Mutating a minibinder against a Kineosporia ricin B lectin domain protein

The target, a ricin B lectin domain-containing protein from Kineosporia: MFTARLSRRSKVATAVLGVPAVAAGMWLSAGTAQATSQAEPISGKPVLIKAGTFQGKDRIVSIGGDGKVDLKRSKPTKSNGLSSEGTTMVLKKVGKKNPMYQIMSSNDSHEIDAYCVQQKKNGSLNIAVCDKKKANQLFDFAHSGAEFSIEGKYGYVQAAKRSLRLYDDNKDSMTYFSVTKVK

The starting binder: GFEELEAMLDDEQREMLREVREFYGSVGNYEYLDILLDAYENGEDDEDVIAYLKLLYRQAQRLKREQEQQ

Co-folded model of the target and the binder:
Amino acid sequence: MFTARLSRRSKVATAVLGVPAVAAGMWLSAGTAQATSQAEPISGKPVLIKAGTFQGKDRIVSIGGDGKVDLKRSKPTKSNGLSSEGTTMVLKKVGKKNPMYQIMSSNDSHEIDAYCVQQKKNGSLNIAVCDKKKANQLFDFAHSGAEFSIEGKYGYVQAAKRSLRLYDDNKDSMTYFSVTKVK
Amino acid sequence: GFEELEAMLDDEQREMLREVREFYGSVGNYEYLDILLDAYENGEDDEDVIAYLKLLYRQAQRLKREQEQQ
């Protein structure tokens, strides 16, 4: 009897926030909206951020060996523990409510030397040492169904084939991203 | 301070700042406002400060609409 129905208290529960479909069918709790259209992205845990497919293969937000951020990887990479390179990210909340996020590489967990995606005025994305006081490391993840647009100081993060840019002037080509746990 | 920041903005941007301060103040999230002031006081050029203000404004407007529709 201790089922998803308890989640009607859920305004509480919240546990329901991770619980899927039962809430969708019942409307018994706030968790019915859990998510699907108003969820925040998964934060604090390793994730893959994907921009759909191109030519039949996934496009995963990834850091290259030169520190540039792009969509050149179609499969998750293993962390080597020695560099920021790879596909695994952690979204780190900044702010108490309605947060924005830093996109932190999960390939190196050194707290002082943690590396985050940084926006450049020319529209490119690279990594830099994480600093939550830098506006150009803050991203607004706005839901669109189960996916998110990602907006920064210099525009929206948009896919162009296997590259990423910040682009301010054509919302008709908005890129939406999924954020899913690694594994 | 905010008085100095307001002095560099045009009327539309001042309205944006007023709404941003009101929204984030009401939810108790001052960290973004501190970052905005720090950007101005650390000498970032006006265009960069205004770009960040506009990002905050768009987030606030979206969140207000979502709250009012709930």

The site was a lysine-rich surface of strands and loops. The binder's third helix met target Val94, Gly95 and Ala135, while its fourth crossed Met100 and Leu138, with target Lys121 and Lys153 toward one end and Asp140 and Asn98 toward the other.

All structures and effects on binding described here were predicted by computer, not measured in a laboratory. Each round mutated the binder and compared the result with the incumbent, the best design up to that point.

Round 1. Leu63→Asp replaced a side chain resting on target Asn98, and Glu66→Ala one that grazed His143. Predicted affinity decreased sharply. Asp63 hydrogen-bonded to Asn98, but the binder shifted, and its Tyr32 lost contact with target Gly95. The new bond may have been a poor substitute for leucine's packing, though Ala66, which made no lasting contact, could share the blame.

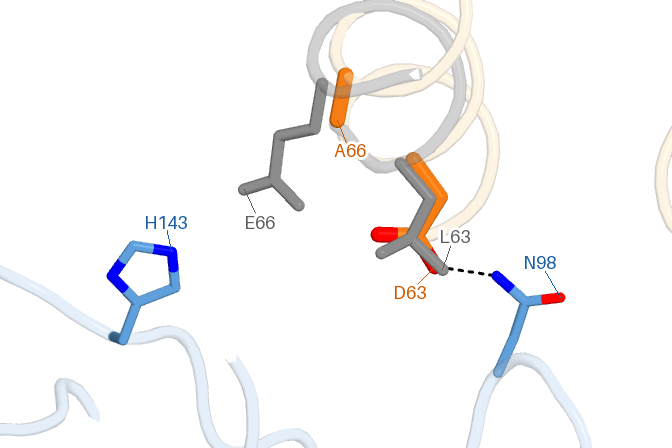
Leu63→Asp and Glu66→Ala beside target Asn98 and His143, with old side chains gray, new ones orange and target residues blue. Here and below, any dashes link polar atoms that lie close in one sampled model; the description keeps to bonds found in a majority of the models.

Round 2. Glu44→Trp and Asp48→Glu altered two acids, the first paired with target Lys153 and the second with Lys121 and Tyr154. A large decrease in predicted affinity followed. Trp44 lay against Ala135 and Lys153, and Glu48 kept the hydrogen bond to Tyr154, but both salt bridges disappeared. Added packing apparently could not replace charge pairing with these lysines.

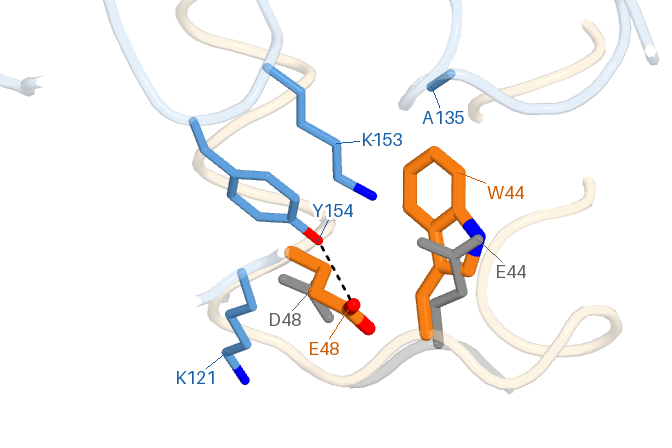
Glu44→Trp and Asp48→Glu with target Lys121, Ala135, Lys153 and Tyr154.

Round 3. Phe23→Asn and Leu63→Ser changed two residues near target Asn98, which the phenylalanine brushed and the leucine leaned on. Predicted affinity decreased. Asn23 made no lasting contact and Ser63 hardly reached Asn98, so the loss of nonpolar cover there was a plausible cause.

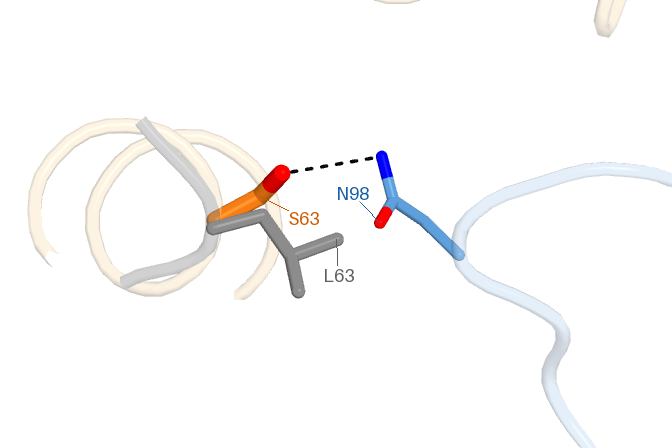
Leu63→Ser next to target Asn98.

Round 4. Glu31→Asp shortened a residue hydrogen-bonded to the backbone of target Gly95, and Arg62→Lys replaced one that paired with Asp140 and lay on Ala142. Gln70→Glu changed the tail, which skimmed target Gln38. Predicted affinity decreased greatly, and no reliable binding geometry emerged. Positions 31 and 62 kept their charges, so reach or arginine's broad guanidinium group may have mattered, but the new contacts were unknown.

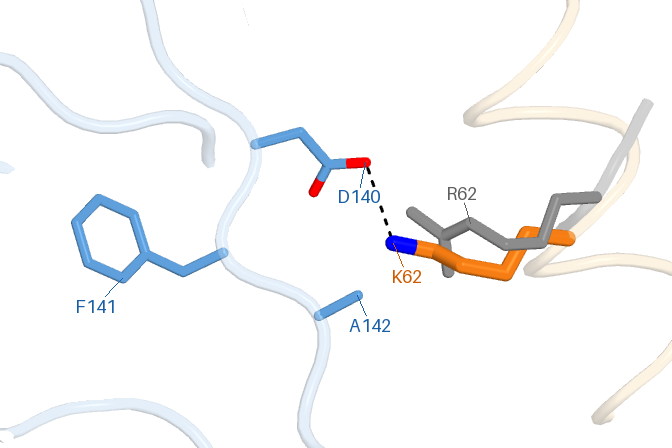
Arg62→Lys with target Asp140, Phe141 and Ala142.

Round 5. Glu31→Phe, Tyr32→Lys and Asp48→Ser came together. Glu31 had bonded to target Gly95, and Asp48 to Lys121 and Tyr154. Tyr32 had nestled among Val94, Gly95, Pro99 and Met100, making three backbone hydrogen bonds. The result was a steep decrease in predicted affinity. Phe31 found Val94 and Lys132, and Ser48 bonded to Lys153, but Lys32 retained only a bond to the Asn98 backbone. Losing the ring, which both packed and hydrogen-bonded, was a likely contributor.

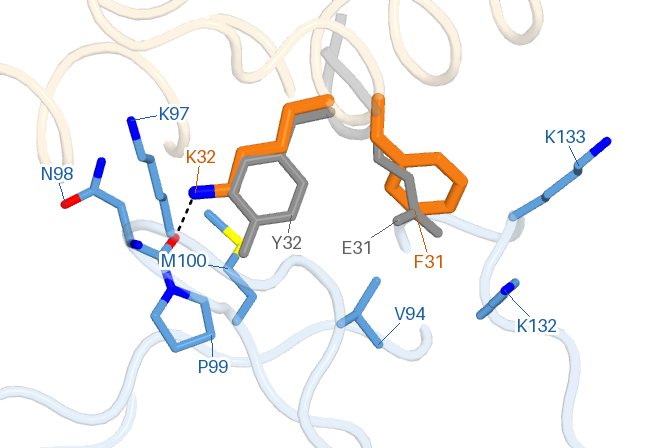
Glu31→Phe and Tyr32→Lys among target Val94, Asn98, Pro99, Met100 and Lys132.

Round 6. Asp48→Leu removed the acid facing target Lys121 and Tyr154. Leu55→Tyr enlarged a residue lying against Met100 and the Glu151–Lys153 stretch, and Arg58→Tyr replaced the partner of Glu151. Predicted affinity decreased heavily, and the binder could not be placed with confidence. Two salt bridges had become impossible, and a rigid ring may have crowded position 55.

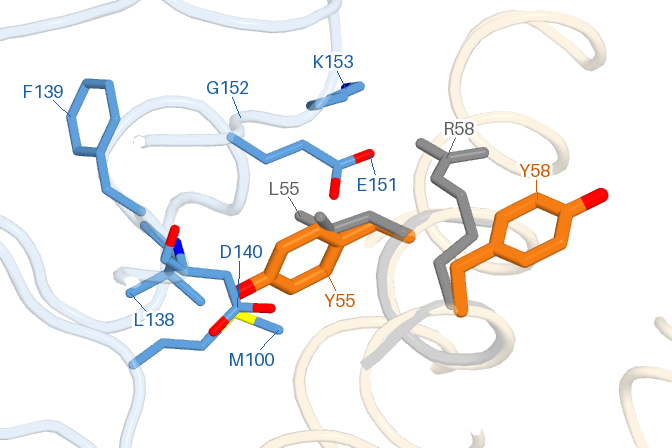
Leu55→Tyr and Arg58→Tyr, overlaid on the earlier pose, with target Met100, Glu151, Gly152 and Lys153.

Round 7. Glu44→Met and Asp45→Arg replaced the loop acids paired with target Lys153 and Lys121, while Glu66→His changed a marginal neighbor of His143. Again predicted affinity decreased sharply, with no trustworthy model of the complex. Removing two negative charges and adding a positive one beside lysines probably turned attraction into repulsion.

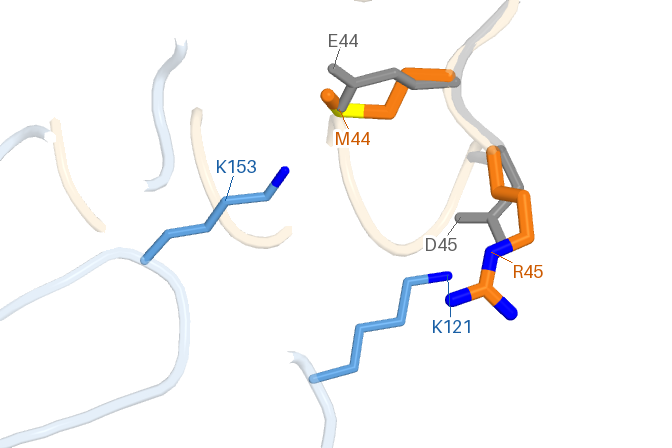
Glu44→Met and Asp45→Arg, superimposed on the earlier pose, near target Lys121 and Lys153.

Round 8. Ile35→Val trimmed a residue touching target Lys133 and Ala135, and Leu55→Met changed the one against Met100 and Glu151–Lys153. Gln59→Lys replaced a residue that lay on Met100 and hydrogen-bonded to Asp140 and the Asn98 backbone. Predicted affinity increased, and all three mutations passed into a new incumbent. Val35 added Leu138 to its contacts, and Met55 reached Phe139 while staying on Gly152 and Lys153. Lys59 kept glutamine's partners but now formed a salt bridge with Asp140. Charge pairing and a more flexible fit may both have helped, though no mutation was tested alone.

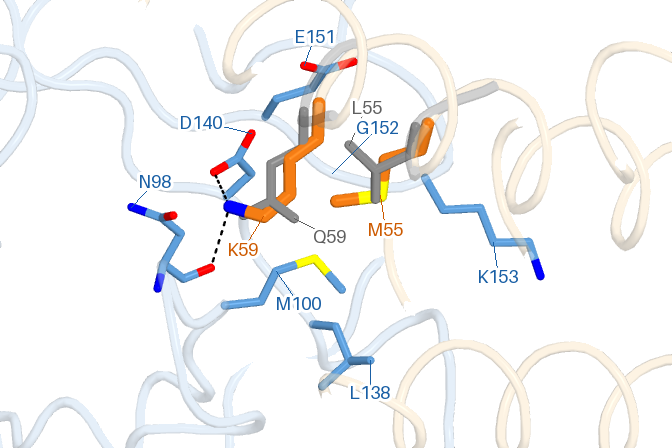
Leu55→Met and Gln59→Lys with target Asn98, Met100, Asp140, Gly152 and Lys153.

Round 9. Tyr52→Ser removed a ring covering target Ala135, Leu138 and Lys153, and Arg62→Thr shortened the residue on Asp140 and Ala142. Predicted affinity decreased by a wide margin. Ser52 managed only a hydrogen bond to Lys153, and Thr62 lost touch with the target. A new salt bridge from binder Asp48 to Lys153 seemingly could not offset an uncovered nonpolar patch and a broken ion pair.

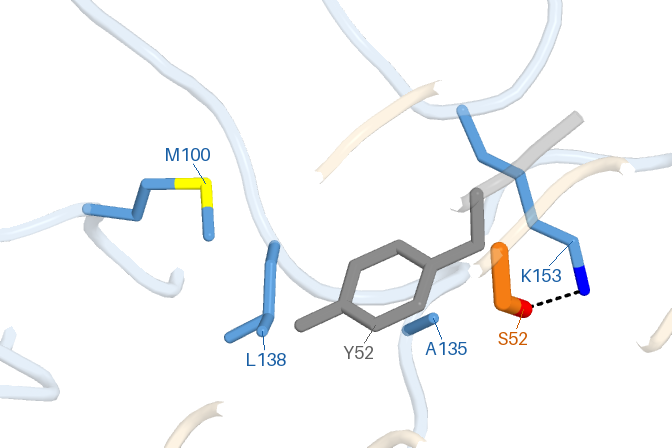
Tyr52→Ser facing target Ala135, Leu138 and Lys153.

Round 10. Val35→Ala shrank the residue on target Lys133, Ala135 and Leu138, while Glu47→Ile replaced an acid that paired with Lys121 in the incumbent. The decrease in predicted affinity was large. Ile47 held no contact, and neither Ala35 nor the binder's Tyr52 reached Leu138. Looser packing, the missing charge or both could have been responsible.

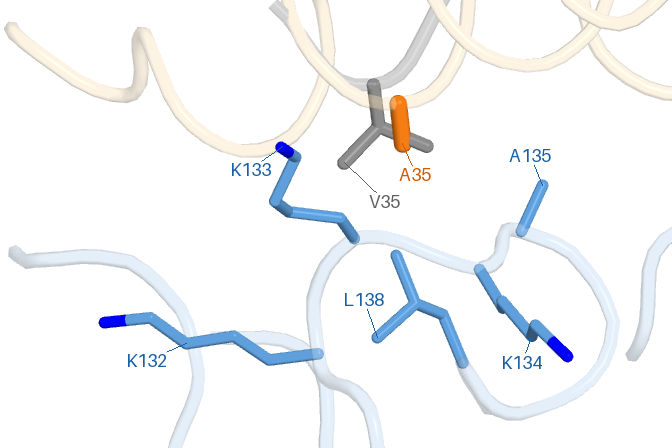
Val35→Ala with target Lys133, Ala135 and Leu138.

Round 11. Glu47→Tyr and Arg62→Ile replaced the partners of target Lys121 and Asp140, and Met55→Asn changed the residue against Phe139, Gly152 and Lys153. Predicted affinity decreased steeply, and the binder's placement was uncertain. Losing two ion pairs while putting a polar amide in a packing position offered several possible causes.

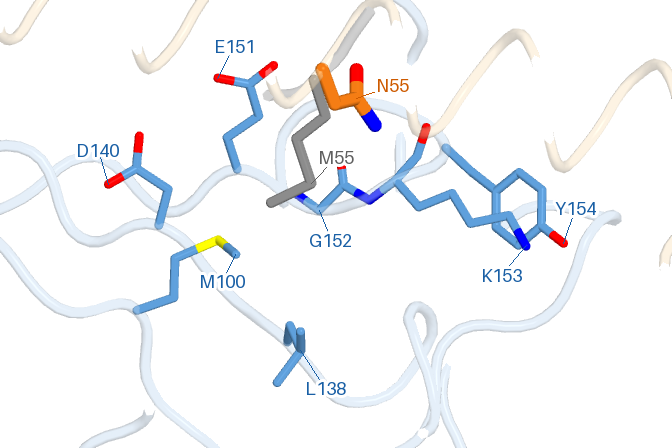
Met55→Asn, overlaid on the earlier pose, near target Met100, Leu138, Gly152 and Lys153.

Round 12. Arg62→Ile was tried with Leu63→His, altering the contacts with target Asp140, Ala142 and Asn98. This pair greatly decreased predicted affinity and gave no dependable pose. Isoleucine cannot pair with Asp140, and every replacement of Arg62 had accompanied a large loss, which suggested that the arginine mattered, although it was never changed alone.

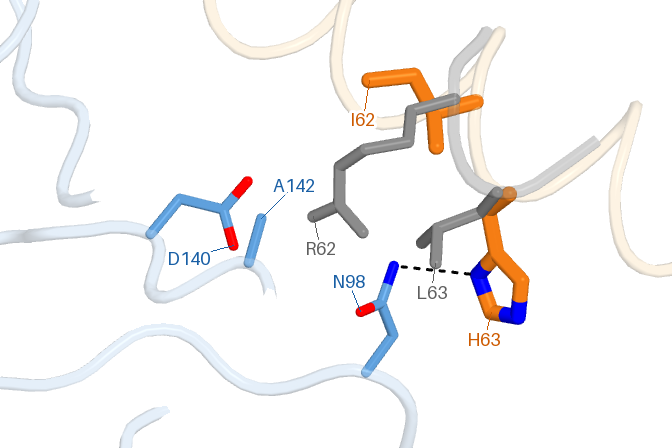
Arg62→Ile and Leu63→His with target Asn98, Asp140 and Ala142.

Round 13. Tyr40→Phe changed a residue with no regular target contact, Tyr52→Phe the ring on target Ala135, Leu138 and Lys153, and Met55→Ala the side chain on Phe139, Gly152 and Lys153. Predicted affinity decreased. Phe40 stayed clear of the target and Phe52 kept all three partners, whereas Ala55 only brushed Gly152 and Lys153. The space left by methionine was the likeliest explanation.

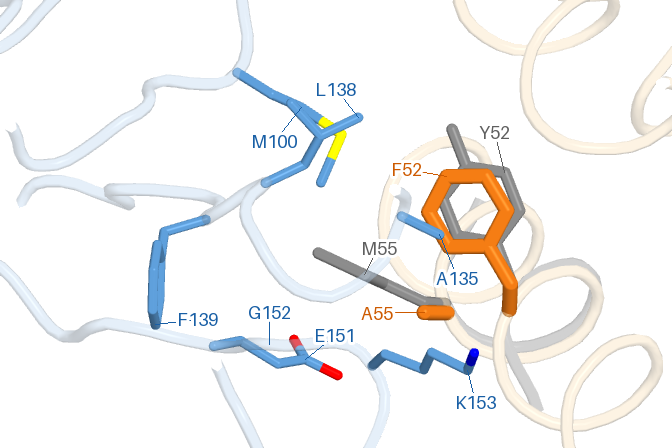
Tyr52→Phe and Met55→Ala with target Ala135, Leu138, Phe139, Gly152 and Lys153.

Round 14. Glu47→Asp and Asp48→Ala changed two acids paired with target Lys121; Asp48 also touched Lys153 and hydrogen-bonded to Tyr154. Predicted affinity was essentially unchanged, and the incumbent stayed. Asp47 preserved a salt bridge to Lys121, while Ala48 made only faint contacts. One acid here seemed sufficient, which cautioned against blaming earlier losses on position 48 alone.

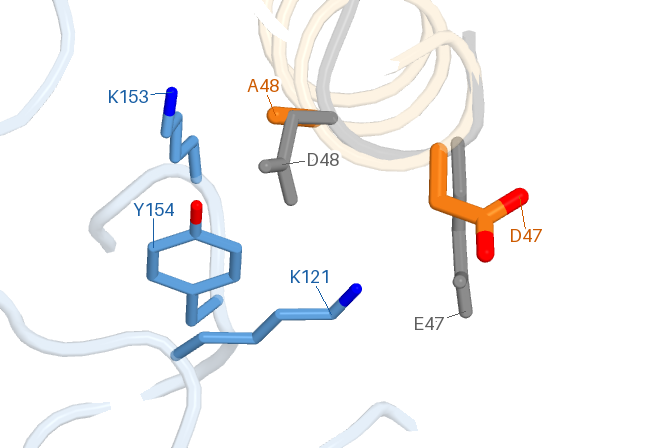
Glu47→Asp and Asp48→Ala beside target Lys121, Lys153 and Tyr154.

Round 15. Glu44→Asp shortened the partner of target Lys153, and Lys59→Arg enlarged the residue contacting Asn98, Met100 and Asp140. Together they decreased predicted affinity. Arg59 kept those contacts and added a bond to the Pro99 backbone, but Asp44 no longer held Lys153. Binder Tyr32 also left Pro99, and Asp48 lost its bridge to Lys121. Aspartate was probably too short, though arginine may have disturbed the fit too.

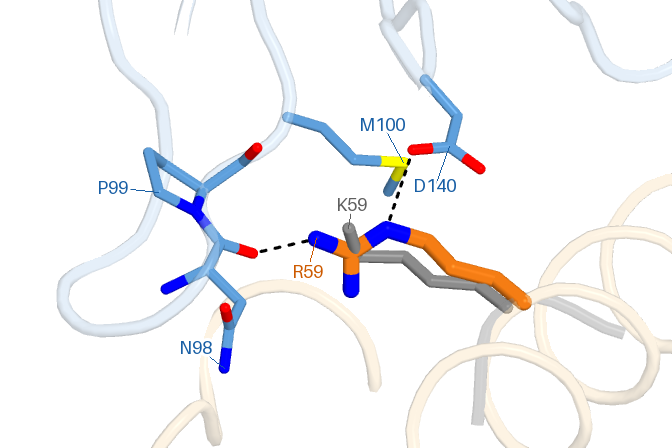
Lys59→Arg with target Asn98, Pro99, Met100 and Asp140.

Round 16. Asp46→Leu changed a residue without a lasting target contact, and Tyr52→Phe took the hydroxyl off the ring on target Ala135, Leu138 and Lys153. Predicted affinity increased, and both mutations were carried forward. Phe52 added Met100 to its partners and binder Met55 gained Glu151, so a wholly nonpolar ring may have settled better. That reading would put round 13's loss on its other mutations. Leu46 remained off the interface, and contacts did not explain any part it played.

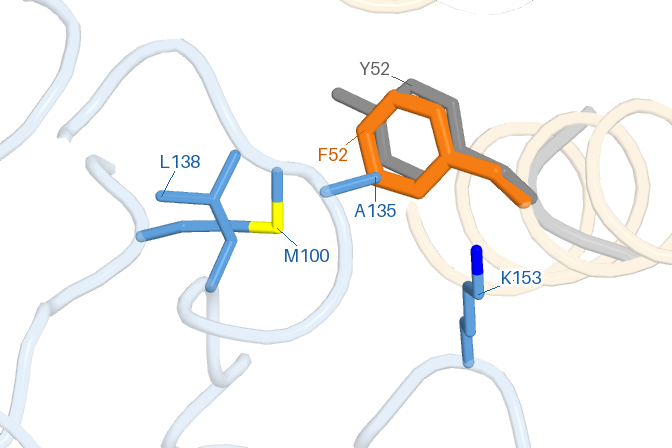
Tyr52→Phe among target Met100, Ala135, Leu138 and Lys153.

Round 17. Asp10→Ser and Gln67→Ala altered two residues that made no consistent contact with the target. Predicted affinity stayed about level, and neither was adopted. The replacements also remained out of contact, which probably explained the lack of effect.

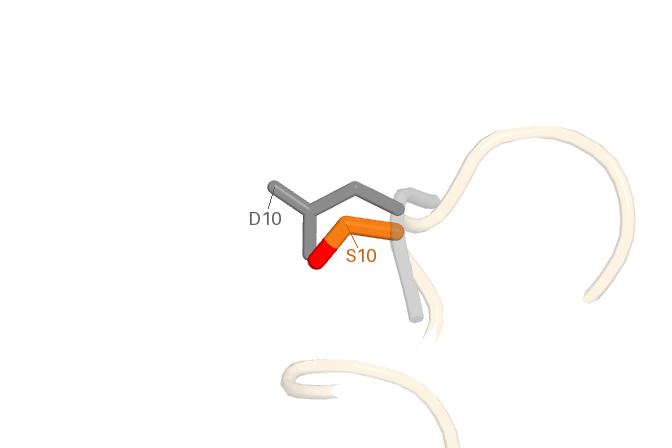
Asp10→Ser, with no target residue near enough to draw.

Round 18. Ala51→Tyr enlarged a residue that just reached target Lys153, and Leu63→Gln changed the one resting on Asn98. A decrease in predicted affinity resulted. Tyr51 packed against Lys153 and Tyr154, and Gln63 still lay on Asn98, but binder Asp48 lost its salt bridge to Lys121. Since round 14 had tolerated that loss, albeit with Asp47, the contacts did not clearly explain the result.

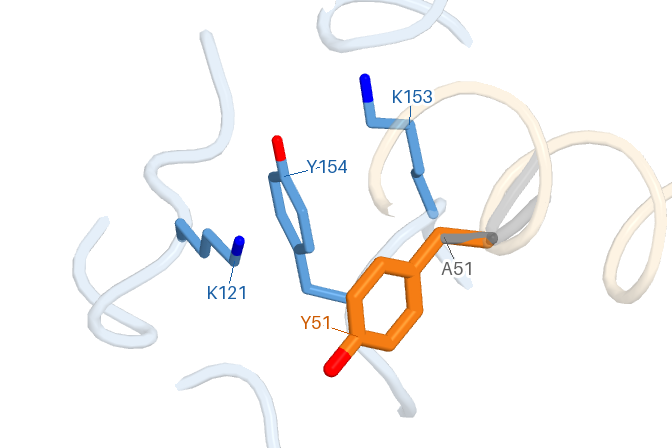
Ala51→Tyr near target Lys121, Lys153 and Tyr154, with the old binder laid onto the new pose.

The best design came from round 16 and carried Ile35→Val, Asp46→Leu, Tyr52→Phe, Leu55→Met and Gln59→Lys. Its predicted affinity was far higher than that of the starting binder, and its interface was modelled with confidence.

Its sequence: GFEELEAMLDDEQREMLREVREFYGSVGNYEYLDVLLDAYENGEDLEDVIAFLKMLYRKAQRLKREQEQQ

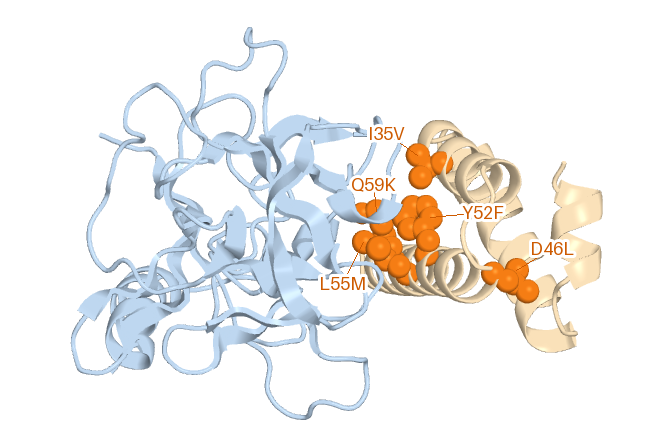
The final complex, with the target pale blue, the binder pale orange and side chains that differ from the start as orange spheres.

The predictions favored a nonpolar center flanked by matched charges, though mutations always came in groups, leaving individual roles inferred. The center was a phenylalanine at binder position 52 over target Met100, Ala135 and Leu138, a valine at 35 beside it, and a flexible methionine at 55 along Phe139 and Glu151–Lys153. Binder Tyr32 supplied packing and backbone hydrogen bonds at target Val94 and Met100, with Asn29 and Glu31 bonding to the adjoining loop's backbone.

On one flank, the favored arrangement was a full-length glutamate at 44 for target Lys153 and at least one acid at 47 or 48 for Lys121. On the other, it was Arg58 facing target Glu151, Lys59 and Arg62 facing Asp140, and Leu63 resting on Asn98. The predictions argued against very small side chains at 35, 52 or 55, polar replacements for Leu63, any of the tested replacements for Arg62, and trading salt bridges for bulk or placing positive charge beside the target's lysines.